# Mutations at the interface between a minibinder and a bacterial glyoxalase

The target was a glyoxalase from Acidobacteriota, and the sequence used may represent one domain of the protein. The site spanned helices, strands and loops, mixing aromatic and aliphatic side chains with charged ones.

Target sequence: MDGTKSAIGLRNIDHVAIAVWSIEEAVKLFRDLFGGEFILGGDDERLGIRTVQFRLPPGVKIELMQPIRSDSYLQRYLEKHGQGFHHMTIFVEDVEKAIVELEARGFEVVDTNLSSPQWRETFVRPTSGFGTLLQIADTNRRWDVPLTGITLEDVLAGRVIWRDDWPCLRRTSDDGEKAPSDGG

Starting minibinder, 72 residues: KRDRRYVVVIEEDEDGNVITYIMPKRDLFKLFPDDDVDAILKADEDDDSDDEDKVVFELIRDGFRYRFRFID

A model of the two together, with the target as the first chain:
Amino acid sequence: MDGTKSAIGLRNIDHVAIAVWSIEEAVKLFRDLFGGEFILGGDDERLGIRTVQFRLPPGVKIELMQPIRSDSYLQRYLEKHGQGFHHMTIFVEDVEKAIVELEARGFEVVDTNLSSPQWRETFVRPTSGFGTLLQIADTNRRWDVPLTGITLEDVLAGRVIWRDDWPCLRRTSDDGEKAPSDGG
Amino acid sequence: KRDRRYVVVIEEDEDGNVITYIMPKRDLFKLFPDDDVDAILKADEDDDSDDEDKVVFELIRDGFRYRFRFID
Repeated sequence: MDGTKSAIGLRNIDHVAIAVWSIEEAVKLFRDLFGGEFILGGDDERLGIRTVQFRLPPGVKIELMQPIRSDSYLQRYLEKHGQGFHHMTIFVEDVEKAIVELEARGFEVVDTNLSSPQWRETFVRPTSGFGTLLQIADTNRRWDVPLTGITLEDVLAGRVIWRDDWPCLRRTSDDGEKAPSDGG
Repeated sequence: KRDRRYVVVIEEDEDGNVITYIMPKRDLFKLFPDDDVDAILKADEDDDSDDEDKVVFELIRDGFRYRFRFID
């Protein structure tokens, strides 16, 4: 049967996001014991966070979120709430139709942003989401394909940065021009 | 312009210490009560200016002063 059996056109859960103090420690559980496959990750310098996504067998992604500086909002979050569940992201066929169905049933959405076809989104507010912030999105892009040429070790070492909504290695020119004689 | 996805939060404690952080607008629910978030988001929606330094909302709670401005 097709995916229209859900009234909002649900396709899948893209990821469940977990805020942690250390991605490196959490890897011991989610990759080493659960068998998670590294898909993507990197640093968001504006927000001061690092993320890593693992696909767990048979396919749901876990996103680990870590602060990388003391003035990150995620630092504030972890100090207030501790480690744990942060949010869940659900892909739908068409977020505009999903909004109509949610509101028709009395579930309020907030922070709707439809301006980018790579990621159109809205959020079910926690009061309507039974204490859970639910991100509802559609996309014209694949977010479940492992990065090519970028490893988990690259992300953990801080060598990967989100640029224009895509993870990139930041060291294209710094291997050849710097004098790495003092530590490198 | 209505696509301001980030909020700058300026937090001042009772001693005058200030911490400023940037967060996704939707994550306001993770740090502030729902009614406060509704007011903050309403202020963003009602703001017609494109002055990135304009504080559009202020909240005083338990001796902390919070000021909010939005950026894309």

All structures were computed, as was every verdict on whether a mutation helped, harmed or maintained binding; nothing was measured. Each mutant was made from the best design so far, called the parent, and compared with it. Residues belong to the binder unless identified as the target's.

## The first helix and the neighbouring strands

The first mutant combined Arg5Glu, Arg26Lys and Ile71Thr, and was expected to be a much weaker binder. In the first strand, Glu5 hydrogen-bonded to target Asn113, against which the arginine had rested. In the first helix, Lys26 kept the backbone hydrogen bond to target Asp111 and the contact with target Phe123. Thr71, in the fourth strand, turned a glancing contact with target Arg46 into a hydrogen bond. These contacts did not explain the loss.

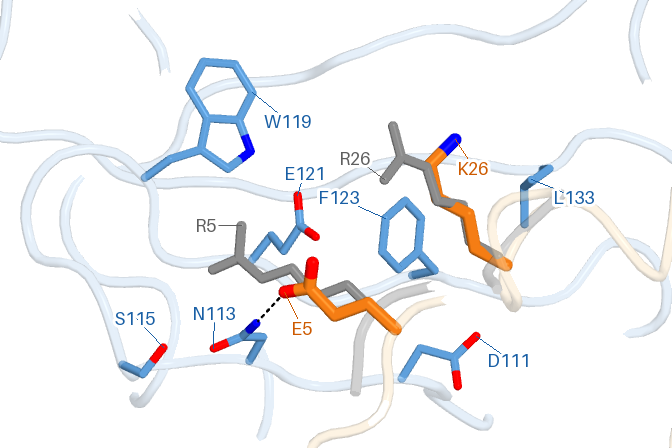
Arg26Lys and Arg5Glu, with old side chains in gray, new ones in orange and target residues, including Asp111, Asn113 and Phe123, in blue. Throughout, dashed lines are the polar contacts of just the one model drawn; the text goes by what most predictions agree on, which may be fewer bonds.

With Arg5Met, Glu11Val and Tyr21Val, the modelled interface deteriorated sharply, and the binder could not be placed reliably. In the parent's strands, Arg5 had touched target Asn113, Glu11 had formed a salt bridge with target Arg76, and Tyr21 had lain against target Tyr73 and Arg76. Valines offer neither the charge nor the broad ring, which may have contributed.

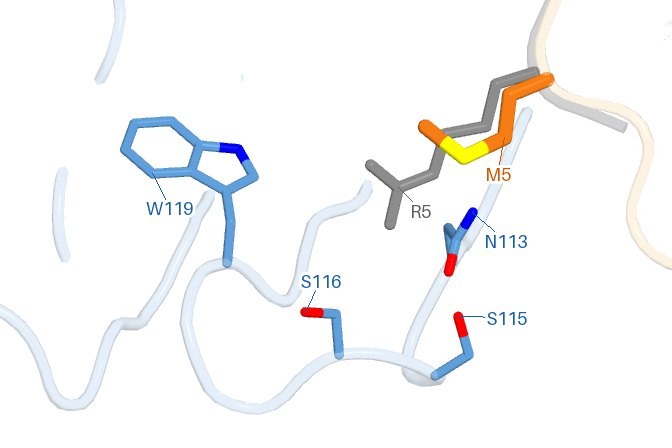
Arg5Met superimposed on the parent's pose, near target Asn113, Ser115 and Trp119.

The predicted effect of Asp3Asn, Phe29Glu and Leu31Tyr was strongly negative, and no dependable complex emerged. The loop residue Asp3 had hydrogen-bonded to target Asn113 and Ser115. In the first helix, Phe29 had covered target Val110, Arg125 and Pro126, while Leu31 had met target Arg76 and Tyr77. Altering two hydrophobic side chains together possibly unseated the helix.

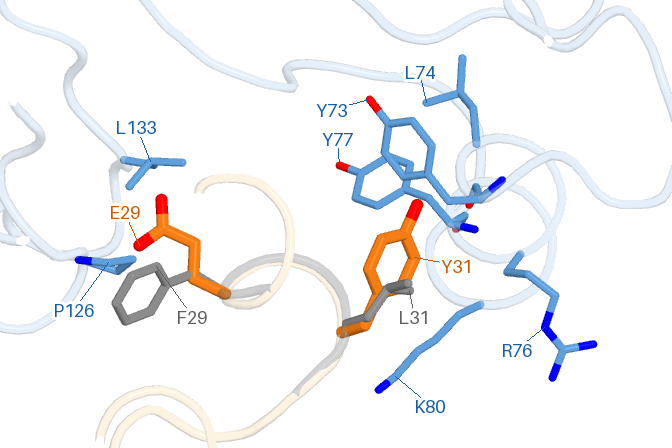
Leu31Tyr and Phe29Glu overlaid on the parent's pose, with target Arg76, Tyr77, Lys80 and Pro126.

Tyr6Gln with Asp27Glu improved the modelled interface, and this mutant became the parent. Gln6, in the first strand, gave up the tyrosine's packing against target Leu47 but stayed against target Arg46 and hydrogen-bonded to it. Glu27, in the first helix, retained the aspartate's packing and hydrogen bond with target Tyr73 and added a hydrogen bond to target His86. Its extra methylene probably supplied the reach, although neither mutation was tested alone.

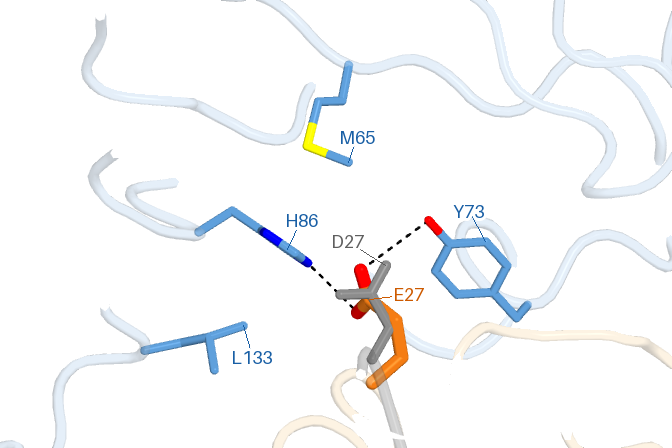
Asp27Glu beside target Met65, Tyr73, His86 and Leu133.

## The target-facing side of the first helix

A mutant carrying Arg26Lys and Phe29Tyr was expected to bind far more weakly, and its position on the target was uncertain. In the new parent, Arg26 lay against target Asp111, Phe123 and Leu133 and formed salt bridges with target Asp111 and Glu121. Lysine preserves the charge but may span two carboxylates less well than arginine's broad guanidinium group. A contribution from Tyr29, replacing the ring beside target Val110, Arg125 and Pro126, could not be excluded.

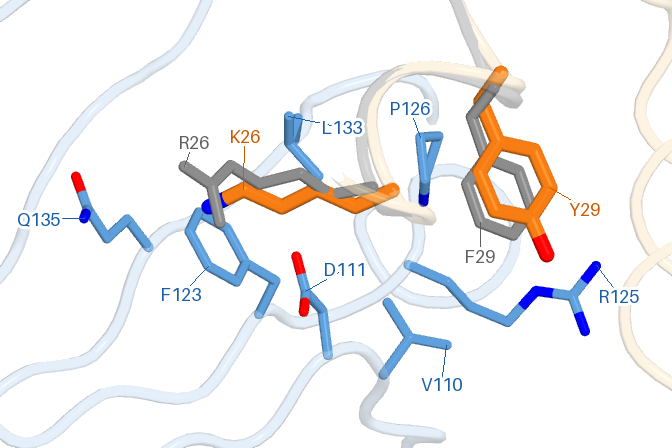
Arg26Lys and Phe29Tyr placed on the parent's pose, with target Val110, Asp111, Phe123 and Arg125.

Arg26Phe and Phe29Ala had a large negative predicted effect. Phe26 still reached target Phe123 and Leu133 but could form neither salt bridge, and Ala29 kept only target Arg125 of its three partners. New contacts from Asp3 and Val37 apparently did not compensate for the missing charge and hydrophobic cover.

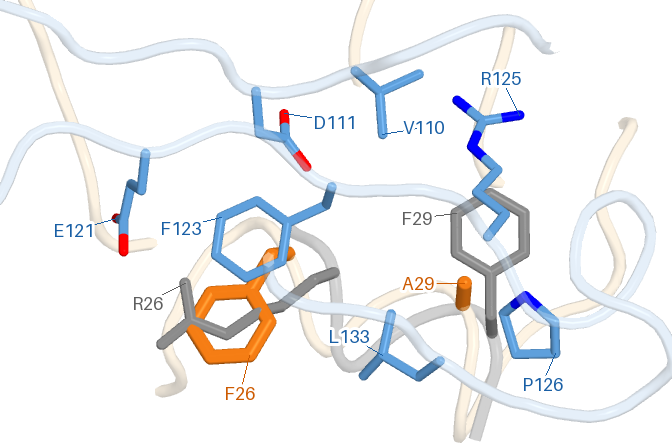
Arg26Phe and Phe29Ala among target Val110, Asp111, Glu121, Phe123 and Arg125.

Phe29Arg alone caused the modelled interface to deteriorate severely, leaving no trustworthy placement. The phenyl ring had rested on target Val110, Arg125 and Pro126. Arginine presumably covered this patch poorly and brought a like charge close to target Arg125.

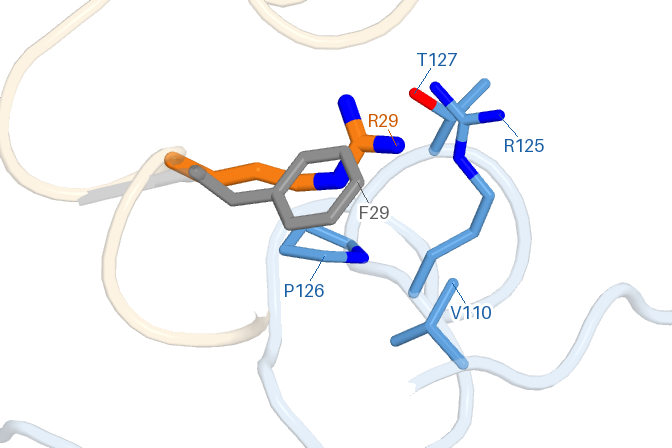
Phe29Arg superimposed on the parent's pose, beside target Val110, Arg125, Pro126 and Thr127.

Met23Ile, Arg26Lys and Glu27Arg were together expected to give a much weaker binder, for which no reliable complex was obtained. Met23, in the second strand, had touched target Tyr73, and Glu27 had hydrogen-bonded to target Tyr73 and His86. Reversing the charge at position 27 while disturbing the salt bridges of Arg26 plausibly disrupted adjacent polar contacts.

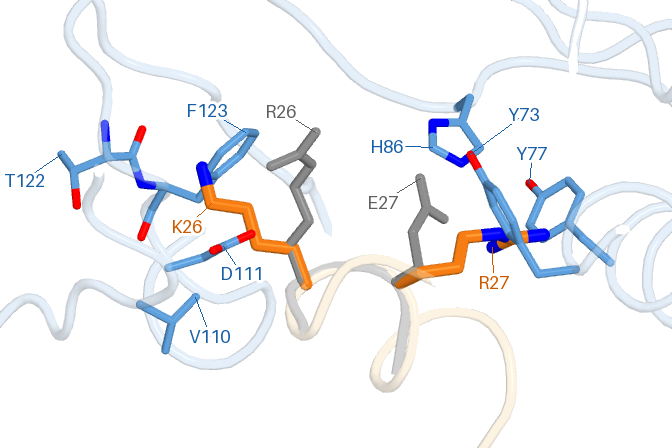
Glu27Arg and Arg26Lys overlaid on the parent's pose, with target Tyr73, His86, Asp111 and Phe123.

For Lys30Leu the predicted effect was positive, and the mutation was carried forward. Like lysine, leucine nestled against target Tyr77, His86 and Leu133 and made a backbone hydrogen bond to target His81. The lysine's hydrogen bond to the backbone of target His86 disappeared, as did some contacts of Glu27 and Leu31, while Asp34 gained a salt bridge with target Arg125. This single mutation suggested that the largely nonpolar pocket suited an uncharged, hydrophobic side chain, even at the cost of hydrogen bonds.

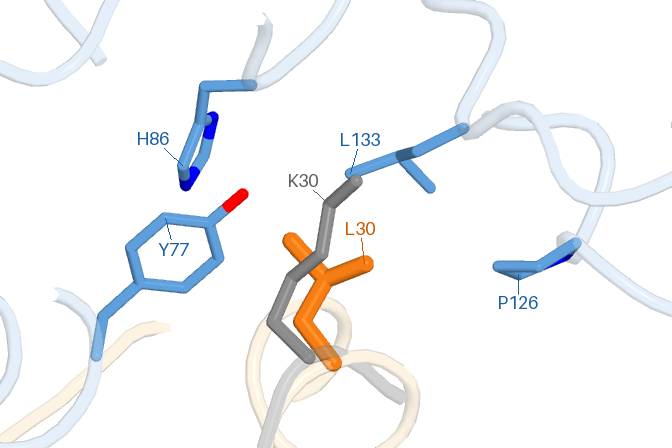
Lys30Leu surrounded by target Tyr77, His86, Pro126 and Leu133.

## Strand contacts and the two helices

The modelled interface improved with Gln6Tyr, Ile19Val and Val37Ala, which together defined the next parent. Gln6 had by then only grazed target Arg46 and Leu47, whereas the restored tyrosine packed against both. Val19, in the second strand, kept the contact with target Asp71 and added target Arg76. Position 37, in the second helix, had no consistent partner before or after. Ile22 and Ile71 also met target Arg46, so closer packing around that loop was a plausible, unisolated cause.

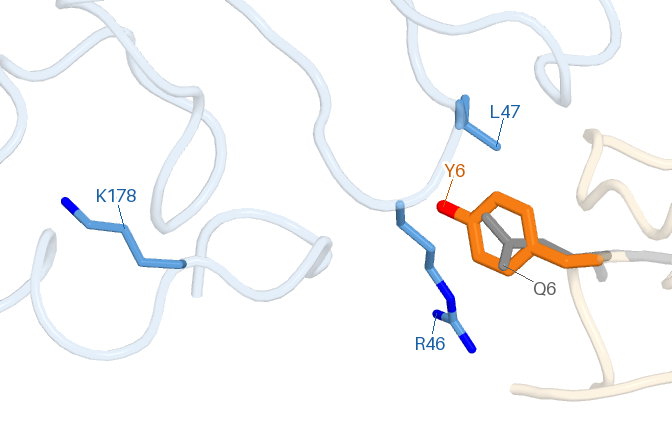
Gln6Tyr next to target Arg46 and Leu47.

Glu27Tyr with Asp38Trp had an essentially neutral predicted effect and was not retained. Tyr27 stayed against target Tyr73 and exchanged the hydrogen bond to target His86 for packing against that residue and target Leu133. In the second helix, Trp38 replaced a salt bridge to target Arg125 with packing against target Val110 and Arg125. Added surface contact may have roughly offset the lost polar interactions.

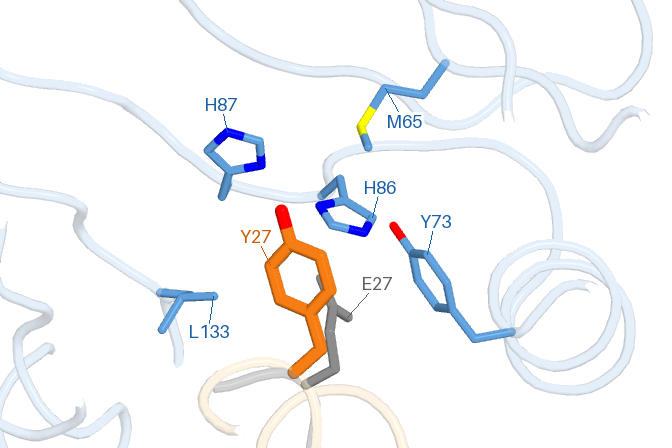
Glu27Tyr with target Tyr73, His86 and Leu133.

The mutant with Glu11Pro and Ile22Met was expected to be a far weaker binder. Met22, in the second strand, touched target Leu47 as well as target Arg46, although Ile71 lost its contact with the latter. Pro11 removed the salt bridge to target Arg76. Because proline lacks a backbone amide hydrogen, it may also have disturbed pairing of the first strand.

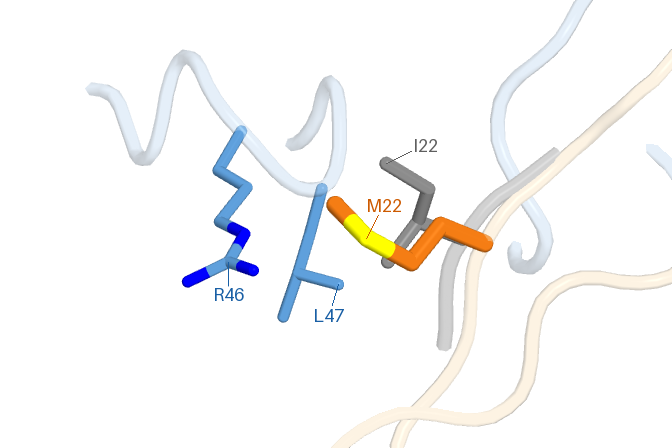
Ile22Met against target Arg46 and Leu47.

Val9Ala, Ile22Thr and Phe29Tyr left predicted binding about the same, so the parent was kept. Neither residue at position 9 engaged the target consistently, and Thr22 preserved the contact with target Arg46. Tyr29 covered target Val110, Arg125 and Pro126 as phenylalanine had. This tolerance pointed to Arg26Lys as the likelier liability in its earlier pairing with Phe29Tyr, although the parents differed.

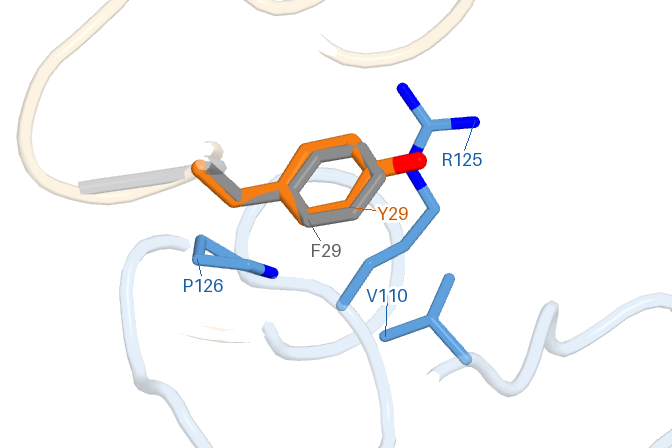
Phe29Tyr over target Val110, Arg125 and Pro126.

## The first helix and the chain ends

The predicted effect of Arg26Ser, Phe29Trp and Leu30Val was negative. Ser26 touched only target Phe123, forfeiting both salt bridges and the backbone hydrogen bond to target Asp111. Trp29 no longer met target Arg125, which also lost its salt bridge with Asp34. Val30 kept the leucine's packing partners but not its backbone hydrogen bond to target His81. Any of these losses could have contributed.

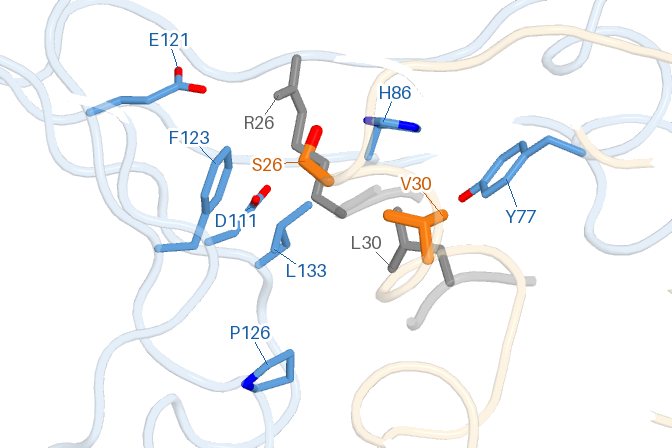
Leu30Val and Arg26Ser with target Tyr77, His86, Asp111, Glu121 and Phe123.

Arg5Lys and Asp72Ala left the modelled interface effectively unchanged and were not adopted. Lys5 lay against target Asn113 as arginine had. The terminal residue 72 still bonded to target Arg46 through its backbone, which probably made the aspartate side chain dispensable.

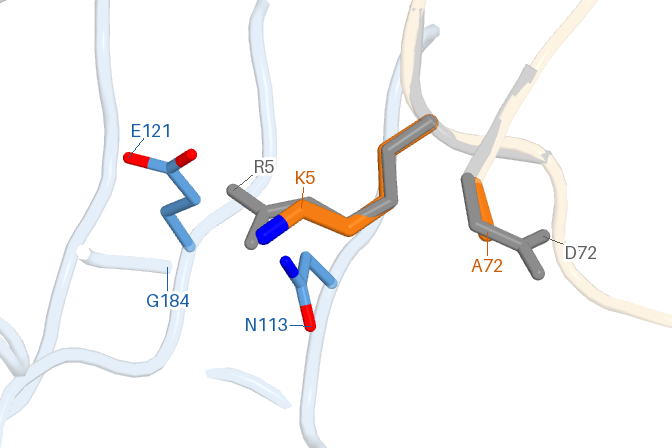
Arg5Lys and Asp72Ala, shown with target Asn113, Glu121 and Gly184.

With Ile22Val, Arg26Met and Phe29Glu, the modelled interface deteriorated. Val22 maintained the contact with target Arg46. Met26 packed against target Asp111, Phe123 and Leu133 but formed no salt bridges. Glu29 left target Val110 and gained a salt bridge to target Arg125 and hydrogen bonds to target Thr127, while Asp34 lost its bonds to the same two residues. The new carboxylate thus seemed to displace existing interactions rather than add to them.

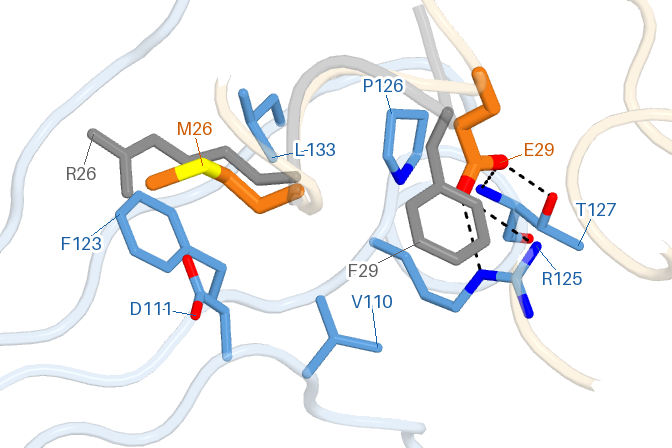
Arg26Met and Phe29Glu near target Asp111, Phe123, Arg125 and Thr127.

## The interface as a whole

The best design was the parent produced by Gln6Tyr, Ile19Val and Val37Ala. With position 6 restored, it differed from the start by Ile19Val, Asp27Glu, Lys30Leu and Val37Ala. It was expected to be a much stronger binder than the starting design, and its interface was predicted with confidence.

Final sequence: KRDRRYVVVIEEDEDGNVVTYIMPKRELFLLFPDDDADAILKADEDDDSDDEDKVVFELIRDGFRYRFRFID

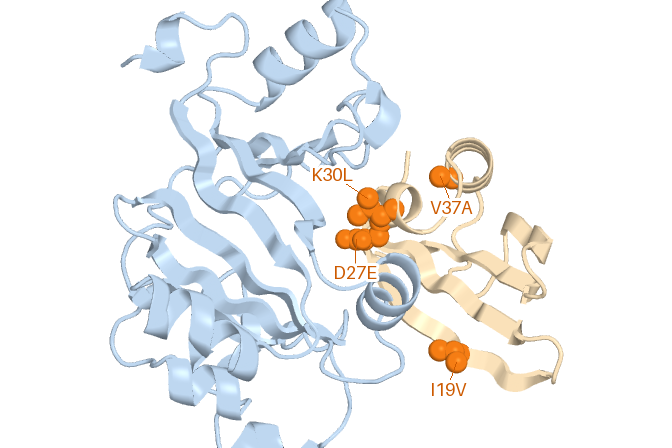
The final complex, with the target in pale blue, the binder in pale orange and side chains that differ from the start as orange spheres.

The predictions favored an interface built around the first helix. At position 26 they favored arginine, bridging target Asp111 and Glu121 beside target Phe123; every mutant that replaced it fared worse, though none changed it alone. Position 29 suited phenylalanine, and apparently tyrosine, over target Val110, Arg125 and Pro126. Leucine at position 30, against target Tyr77, His86 and Leu133, was the only gain traced to a single mutation. Position 27 appeared to suit a side chain long enough to reach target His86, such as glutamate or tyrosine.

Around this helix, the favored design kept Tyr6 against target Arg46 and Leu47, Tyr21 against target Tyr73, and acidic residues opposite the arginines: Glu11 at target Arg76, and Asp34 and Asp38 at target Arg125. Lys5, Thr22, Trp38 and Ala72 were tolerated in combinations. The predictions argued directly against arginine at position 29. Less directly, they argued against alanine or glutamate there, arginine at position 27, proline or valine at position 11, and any substitute for Arg26, even lysine.